Q: The target is the tRNA threonylcarbamoyladenosine biosynthesis protein TsaE from the Parcubacteria group, and the binder is a 65-residue minibinder.

Target: MKKSTLVSNSPRATRALGSKVAKSILKLPVGKHAVVVSLEGDLGSGKTTFSQGFARGLGVKERVSSPTFVIMKPYKLKTKNYKLFYHIDCYRLKSPKELLELHWKDIVKNPRAIALVEWGNRVQHLLPRDAFHIRFKHAI

Starting design: MKVLGNLRIYTPEEMKEFIKNPDGKGATIAYIPLDTPEQREILKFLAKLLAESEEEFFLAIEDVN

How does this design sit on the target?

A: Binder strand 3 pairs with the target's N-terminal strand on one side and its C-terminal strand on the other. Binder strand 4 takes the N-terminal strand's other edge, while helix 2 lies along the target's helix, around L17 to K27. Every structure and binding effect described here is a computational prediction, not a measurement.

Q: The binder's A27, in strand 3, shares a backbone hydrogen bond with target A139, and its E38, in helix 2, grazes target L28. Would a variant with A27->S and E38->Q outcompete the starting design?

A: Yes, the prediction is that it would, so both mutations carry forward. S27 hydrogen-bonds to target N9 in place of A139, and Q38 rests against target L28 and D130, bonding to the latter's backbone. Losing a negative charge beside D130 may help, but neither mutation can be credited separately.

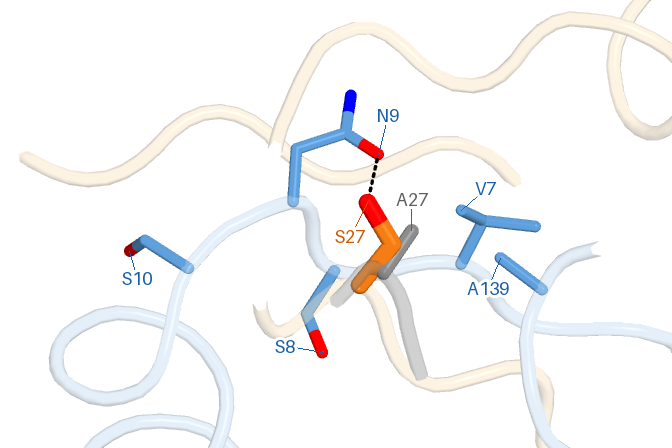
A27->S near target N9 and A139, with the old side chain gray, the new one orange and target residues blue. Dashes in these pictures mark polar contacts in a single prediction; the discussion ignores those that don't recur across predictions.

Q: The binder's loop residue D35 brushes target M1 and K2. How would binding shift with D35->P?

A: It is predicted to weaken sharply, and no reliable bound arrangement emerges. Proline may constrain the backbone next to binder L34, which pairs with target K2.

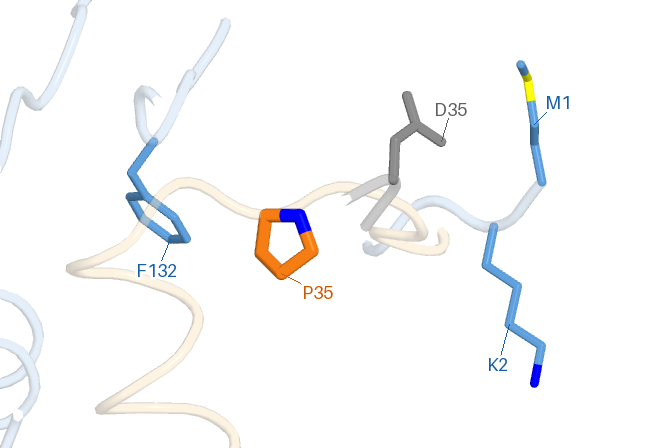
D35->P, laid onto the earlier design's pose, beside target M1 and K2.

Q: The binder's D23, in a loop, touches target N9. Its L50, in helix 2, meets target L17 and K20, and its E62, in strand 4, pairs with target K3. Might D23->A, L50->K and E62->K make it bind more poorly?

A: Yes, much poorer binding is expected, with no dependable placement. Both new lysines would lie near target lysines, so repulsion is plausible, though the individual effects are unresolved.

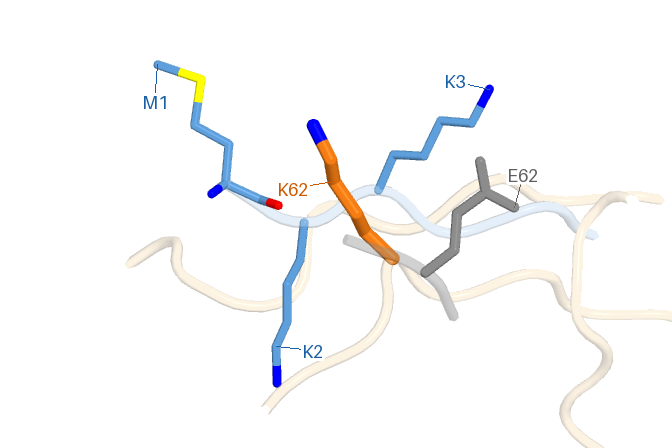
E62->K, overlaid on the earlier pose, near target M1, K2 and K3.

Q: In strand 3, binder T28 hydrogen-bonds to target S8 and T14 and touches F136. In helix 2, binder L49 lies against target K20 and K23. Is T28->Q with L49->Q an upgrade?

A: No, a large predicted downgrade that leaves the complex uncertain. Glutamine may be too long for threonine's niche, or too polar to replace leucine along the lysines' carbon chains.

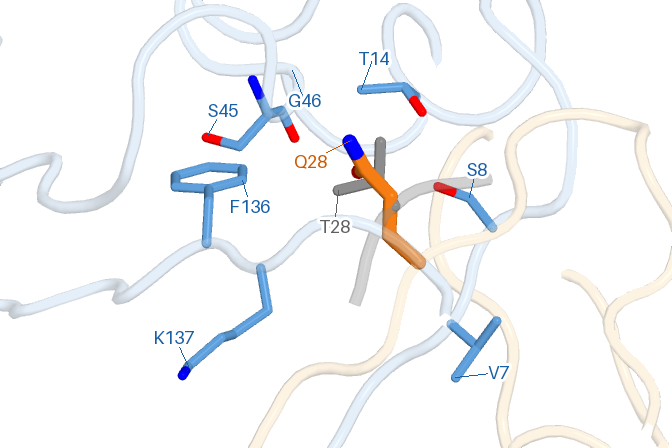
T28->Q, superimposed on the earlier pose, among target S8, T14 and F136.

Q: Suppose T28->Q comes with I32->H and L50->Y. Binder I32, in strand 3, bonds to target S4 and touches F132 and I134, while binder L50 meets target L17 and K20. Does this variant hold on as well as the best design so far?

A: No, it is predicted to hold on far less well, and its position is unclear. Histidine and tyrosine may fit poorly where aliphatic side chains sat. T28->Q is shared with the previous loss, which makes it a suspect without isolating it.

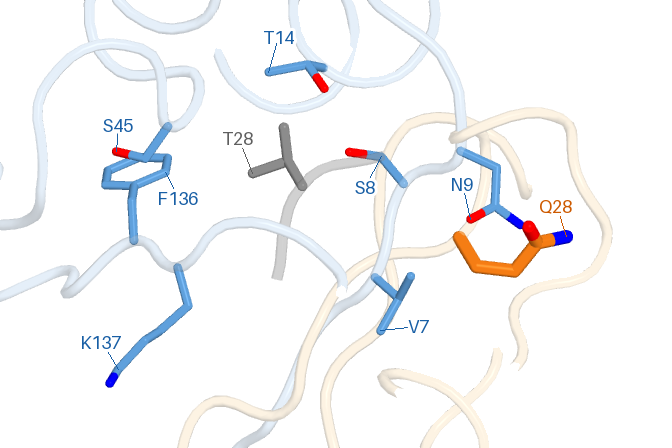
T28->Q, placed on the earlier pose, near target N9, T14 and F136.

Q: The binder's loop residue E55 forms a salt bridge with target R12, its D23 touches target N9, and its E62 pairs with target K3. What's the binding verdict on D23->F, E55->K and E62->D?

A: Unfavorable: much weaker predicted binding, without a trustworthy structure. Reversing the charge facing R12 could contribute, as could the other mutations.

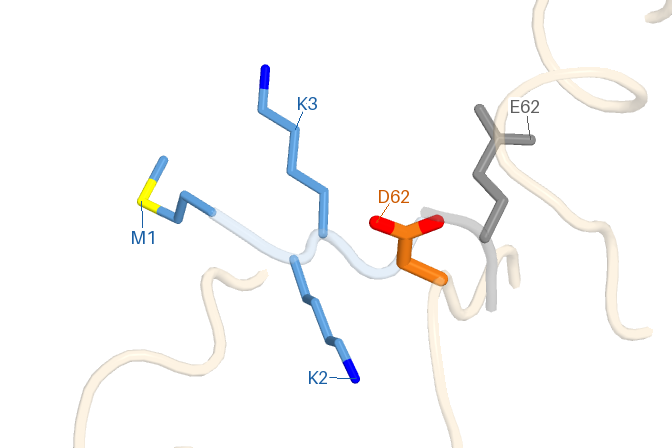
E62->D beside target M1, K2 and K3.

Q: Binder L46, in helix 2, nestles among target L17, K20 and V21 and has a backbone hydrogen bond to S24. Binder A60, in strand 4, pairs with target T5. Would L46->Y with A60->H outcompete the best design so far?

A: No, it is expected to lose heavily, with no convincing fit. Both side chains grow, and tyrosine might crowd the seam between the helices.

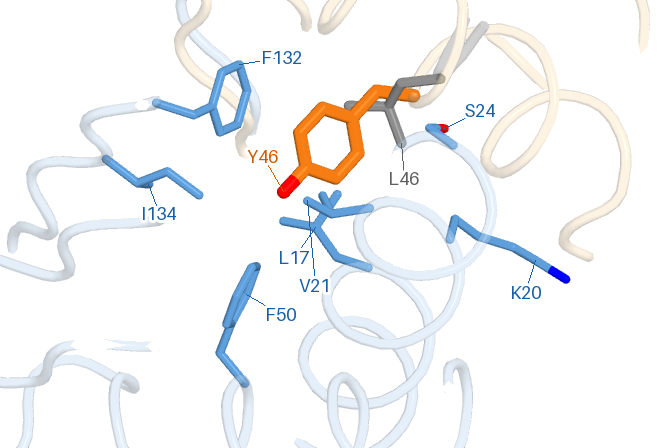
L46->Y, laid over the earlier pose, among target L17, K20, V21 and S24.

Q: Also in helix 2, binder F45 leans on target S24 and K27. How would binding shift with F45->N?

A: It is predicted to strengthen, and the mutation is kept. N45 retains both contacts and adds a hydrogen bond to the backbone of target S24. A small amide probably suits this polar patch better than an aromatic ring.

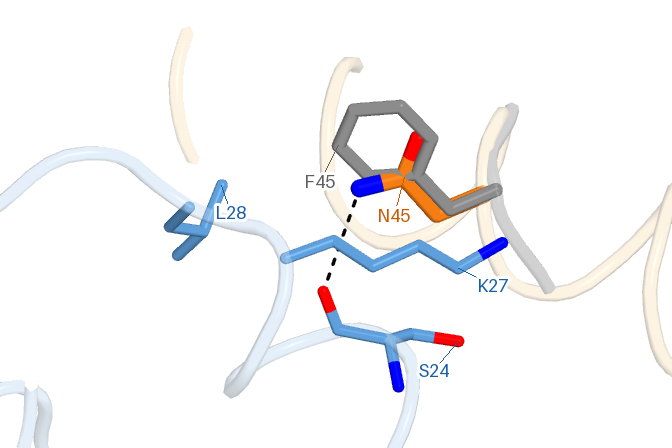
F45->N beside target S24, K27 and L28.

Q: The binder's loop residue K25 and its G26, in strand 3, skim the target around N9. Its I29, further along, pairs with target K137 and touches V7 and A139. Might K25->L, G26->L and I29->E give poorer binding?

A: Yes, far poorer binding is expected. The leucines make only glancing contact, and E29 keeps the pairing but trades target V7 for H138. Lost hydrophobic packing or lost glycine flexibility could be responsible.

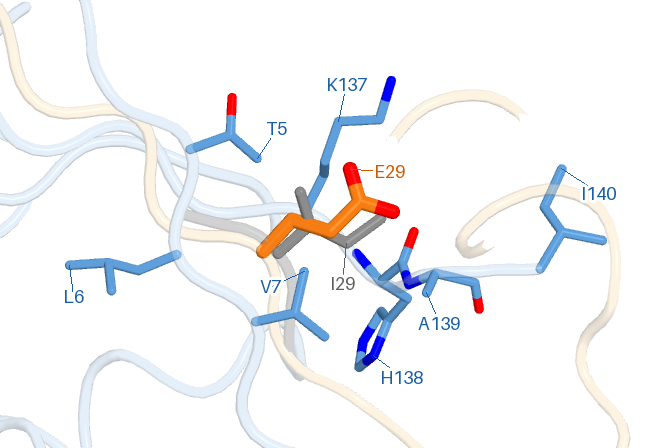
I29->E near target V7, K137, H138 and A139.

Q: Binder A60 pairs with target T5 through its backbone. Is A60->S an upgrade?

A: No, more of a predicted sidegrade, so alanine stays. Serine keeps the same bond, which does not involve the side chain and probably explains the tolerance.

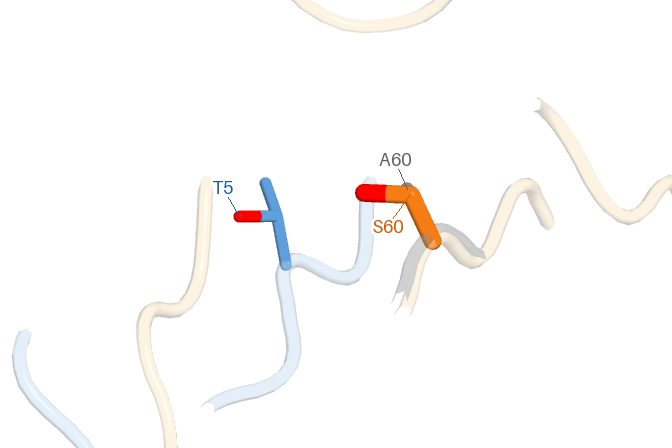
A60->S opposite target T5.

Q: Binder L43, in helix 2, now only grazes target S4 and F132. Does the L43->M variant hold on as well?

A: Yes, about as well in the prediction, and it is not adopted. Methionine lightly touches the same residues plus target L6, apparently an even trade between hydrophobic side chains.

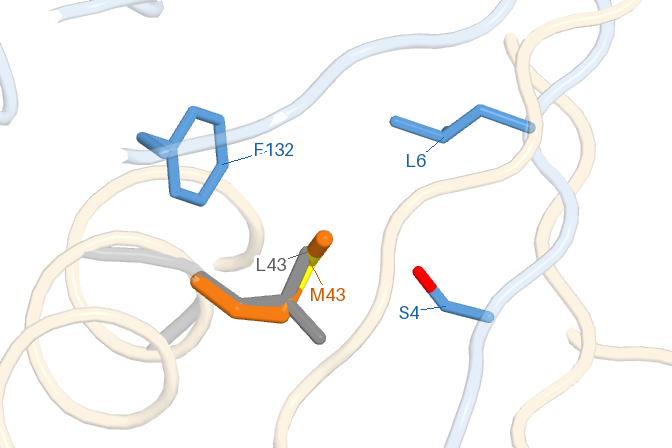
L43->M near target S4, L6 and F132.

Q: With N45 in place, binder D35 still brushes target M1 and K2. What's the verdict on D35->P here?

A: Unfavorable: weaker predicted binding. Proline settles against target M1, but binder I32 loses a hydrogen bond to target S4, and binder Y31 loses packing against target R135. A stiffened loop may disturb the adjoining strand.

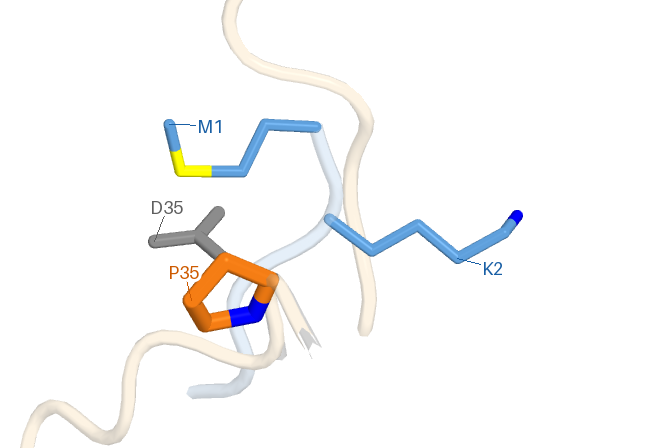
D35->P next to target M1 and K2.

Q: The binder's I19, in helix 1, skims target V7, and its S27 bonds to target N9. Its loop residue L34 pairs with target K2 and touches K3. Would I19->T, S27->A and L34->E outcompete the best design so far?

A: No, this variant is predicted to lose. A27 swaps the bond with target N9 for one with A139, E34 loses target K3, and binder I32 loses a bond to target S4. Looser contact along the target's N-terminal strand is a possible cause.

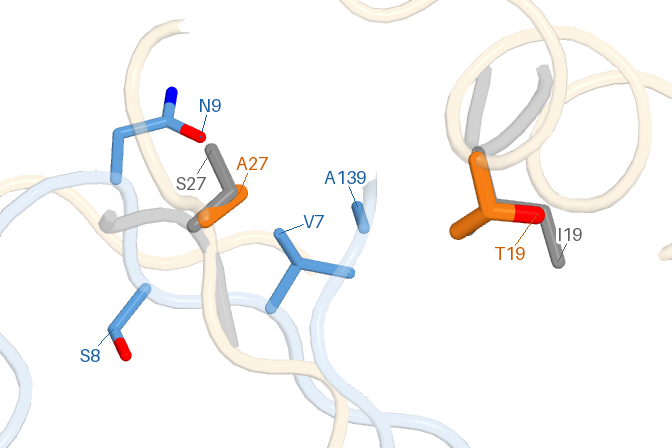
S27->A and I19->T with target V7, N9 and A139.

Q: Binder Y31, in strand 3, pairs with target R135 and touches T5 and K137. Binder Q38 touches target L28 and hydrogen-bonds to D130. How would binding shift with Y31->L and Q38->K?

A: No real shift is predicted, so neither is kept. L31 preserves tyrosine's contacts, suggesting the ring is dispensable, and K38 replaces the hydrogen bonds with a salt bridge to target D130. Opposing effects could also be cancelling.

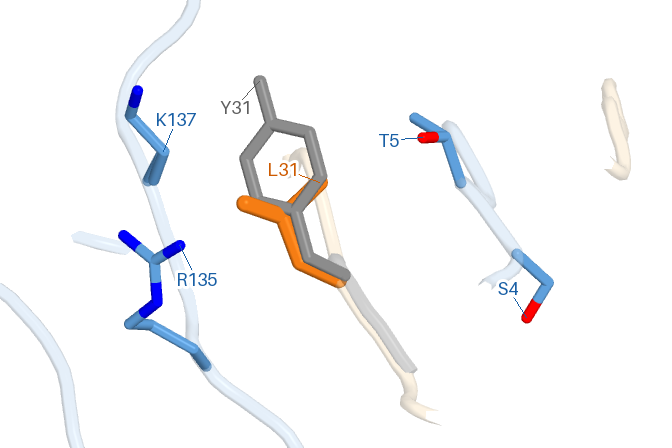
Y31->L among target T5, R135 and K137.

Q: The binder's A30, in strand 3, and A60 pair with target L6 and T5 respectively. Its F57, in strand 4, covers target S8, A13, A16 and L17. Might A30->L, F57->I and A60->V weaken binding?

A: Yes, much weaker binding is expected. L30 reaches target L6, L17, F50, I134 and F136, and V60 keeps its pairing. However, I57 loses target S8 and A16, and binder T28 loses its bond to target T14. The added bulk may wedge the surfaces apart, or the missing ring may matter.

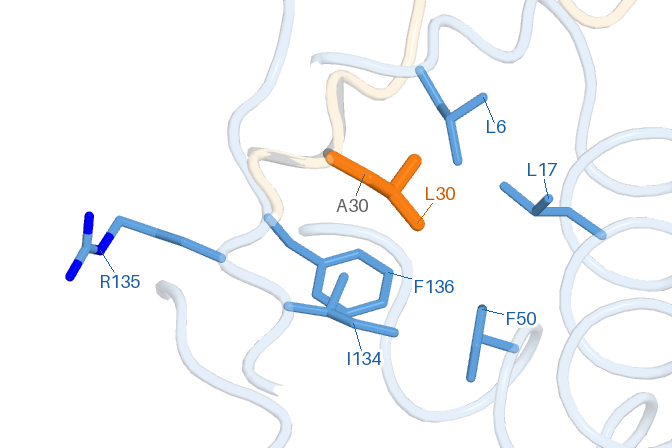
A30->L among target L6, L17, F50, I134 and F136.

Q: Returning to binder L43 and its light contact with target S4 and F132, is L43->R an upgrade?

A: No, a predicted downgrade. Arginine presses against target S4, while binder I32 loses a hydrogen bond there. Since methionine is tolerated, arginine's charge or greater reach is the likely problem.

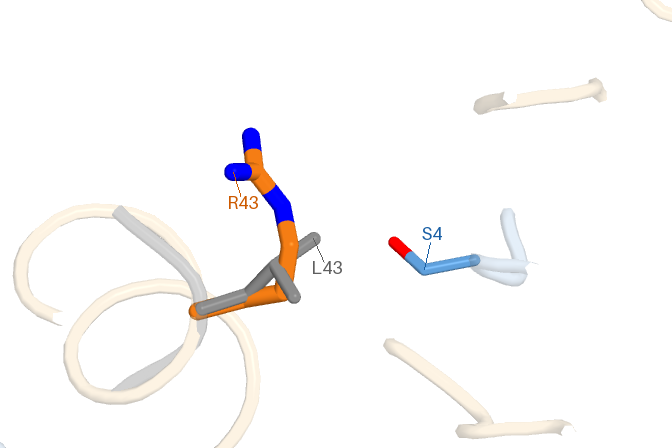
L43->R beside target S4.

Q: The binder's loop residue G24 has no consistent target contact. Its L43 grazes target S4 and F132, and its A60 pairs with target T5. With G24->V, L43->M and A60->S, does it hold on as well?

A: Yes, and even better by prediction, so all three carry forward. V24 brushes target N9 and A139, and binder G26 gains backbone hydrogen bonds to target H138 and A139, though some nearby packing is lost. M43 and S60 make the same contacts as when each was neutral alone. Valine may therefore be reshaping the loop, although it could need the other two.

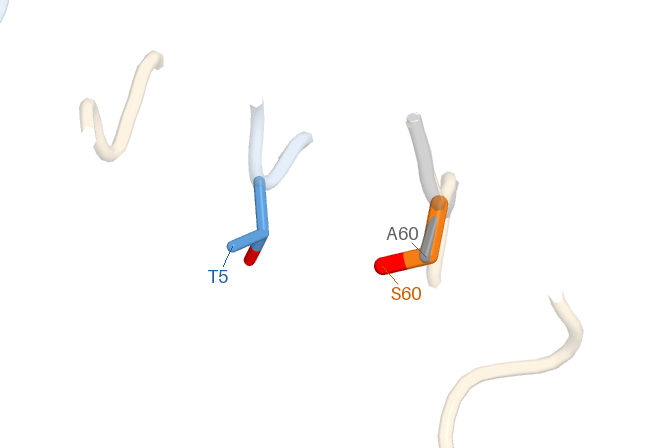
A60->S across from target T5.

Q: In helix 2, binder E41 touches target L28, and binder I42 meets target I25, L28 and F132. Binder F57 still covers target S8, A13, A16 and L17. What's the verdict on E41->M, I42->Y and F57->D?

A: Unfavorable: far weaker predicted binding, with no credible docking. Aspartate would put a charge on a largely nonpolar patch, and tyrosine may overfill isoleucine's space.

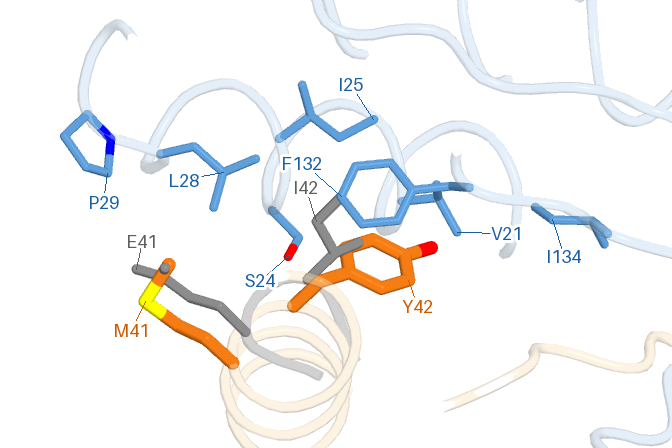
I42->Y and E41->M near target I25, L28 and F132.

Q: Binder D35 now rests against target M1, which the binder's terminal N65 just reaches. Would D35->G with N65->Y outcompete the best design so far?

A: Plausibly not; they are predicted to be evenly matched, so neither is kept. G35 skims target M1 and K2, and Y65 finds no lasting contact. This suggests that proline's cost at position 35 comes from its backbone constraint more than from losing aspartate.

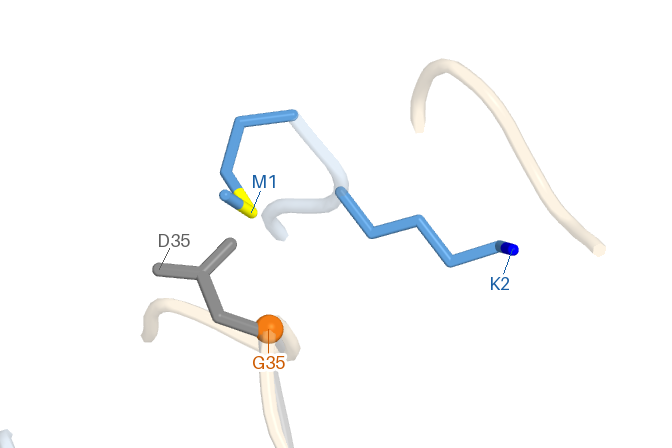
D35->G beside target M1 and K2.

Q: Which design is best overall?

A: The one carrying G24->V, A27->S, E38->Q, L43->M, F45->N and A60->S. It is predicted to bind far better than the start, with a confidently modelled interface.

Final design: MKVLGNLRIYTPEEMKEFIKNPDVKGSTIAYIPLDTPQQREIMKNLAKLLAESEEEFFLSIEDVN

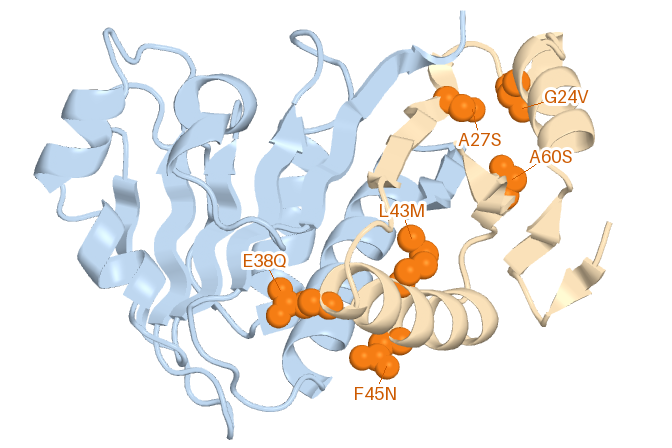
The final complex, with the target pale blue, the binder pale orange and side chains that differ from the start as orange spheres.

Q: What does this target want from a binder?

A: The predictions favor backbone pairing with both terminal strands of the target, through binder residues 26 to 34 and 58 to 64. Around that, they favor compact T28 and A30, aliphatic I29, I32, I42, L46, L49 and L50, and aromatic F57, though the evidence for these binder positions comes from combined mutations.

At the edges, they favor hydrogen-bonding side chains: most clearly binder N45 by target S24, and jointly binder S27 and Q38 by target N9 and D130. Binder V24 is favored alongside M43 and S60, while position 31 appears to accept tyrosine or leucine.

They disfavor proline at binder position 35 and arginine at 43. Less certainly, they argue against extra bulk or charge in the hydrophobic seam, and against lysines facing target K3, R12 or K20.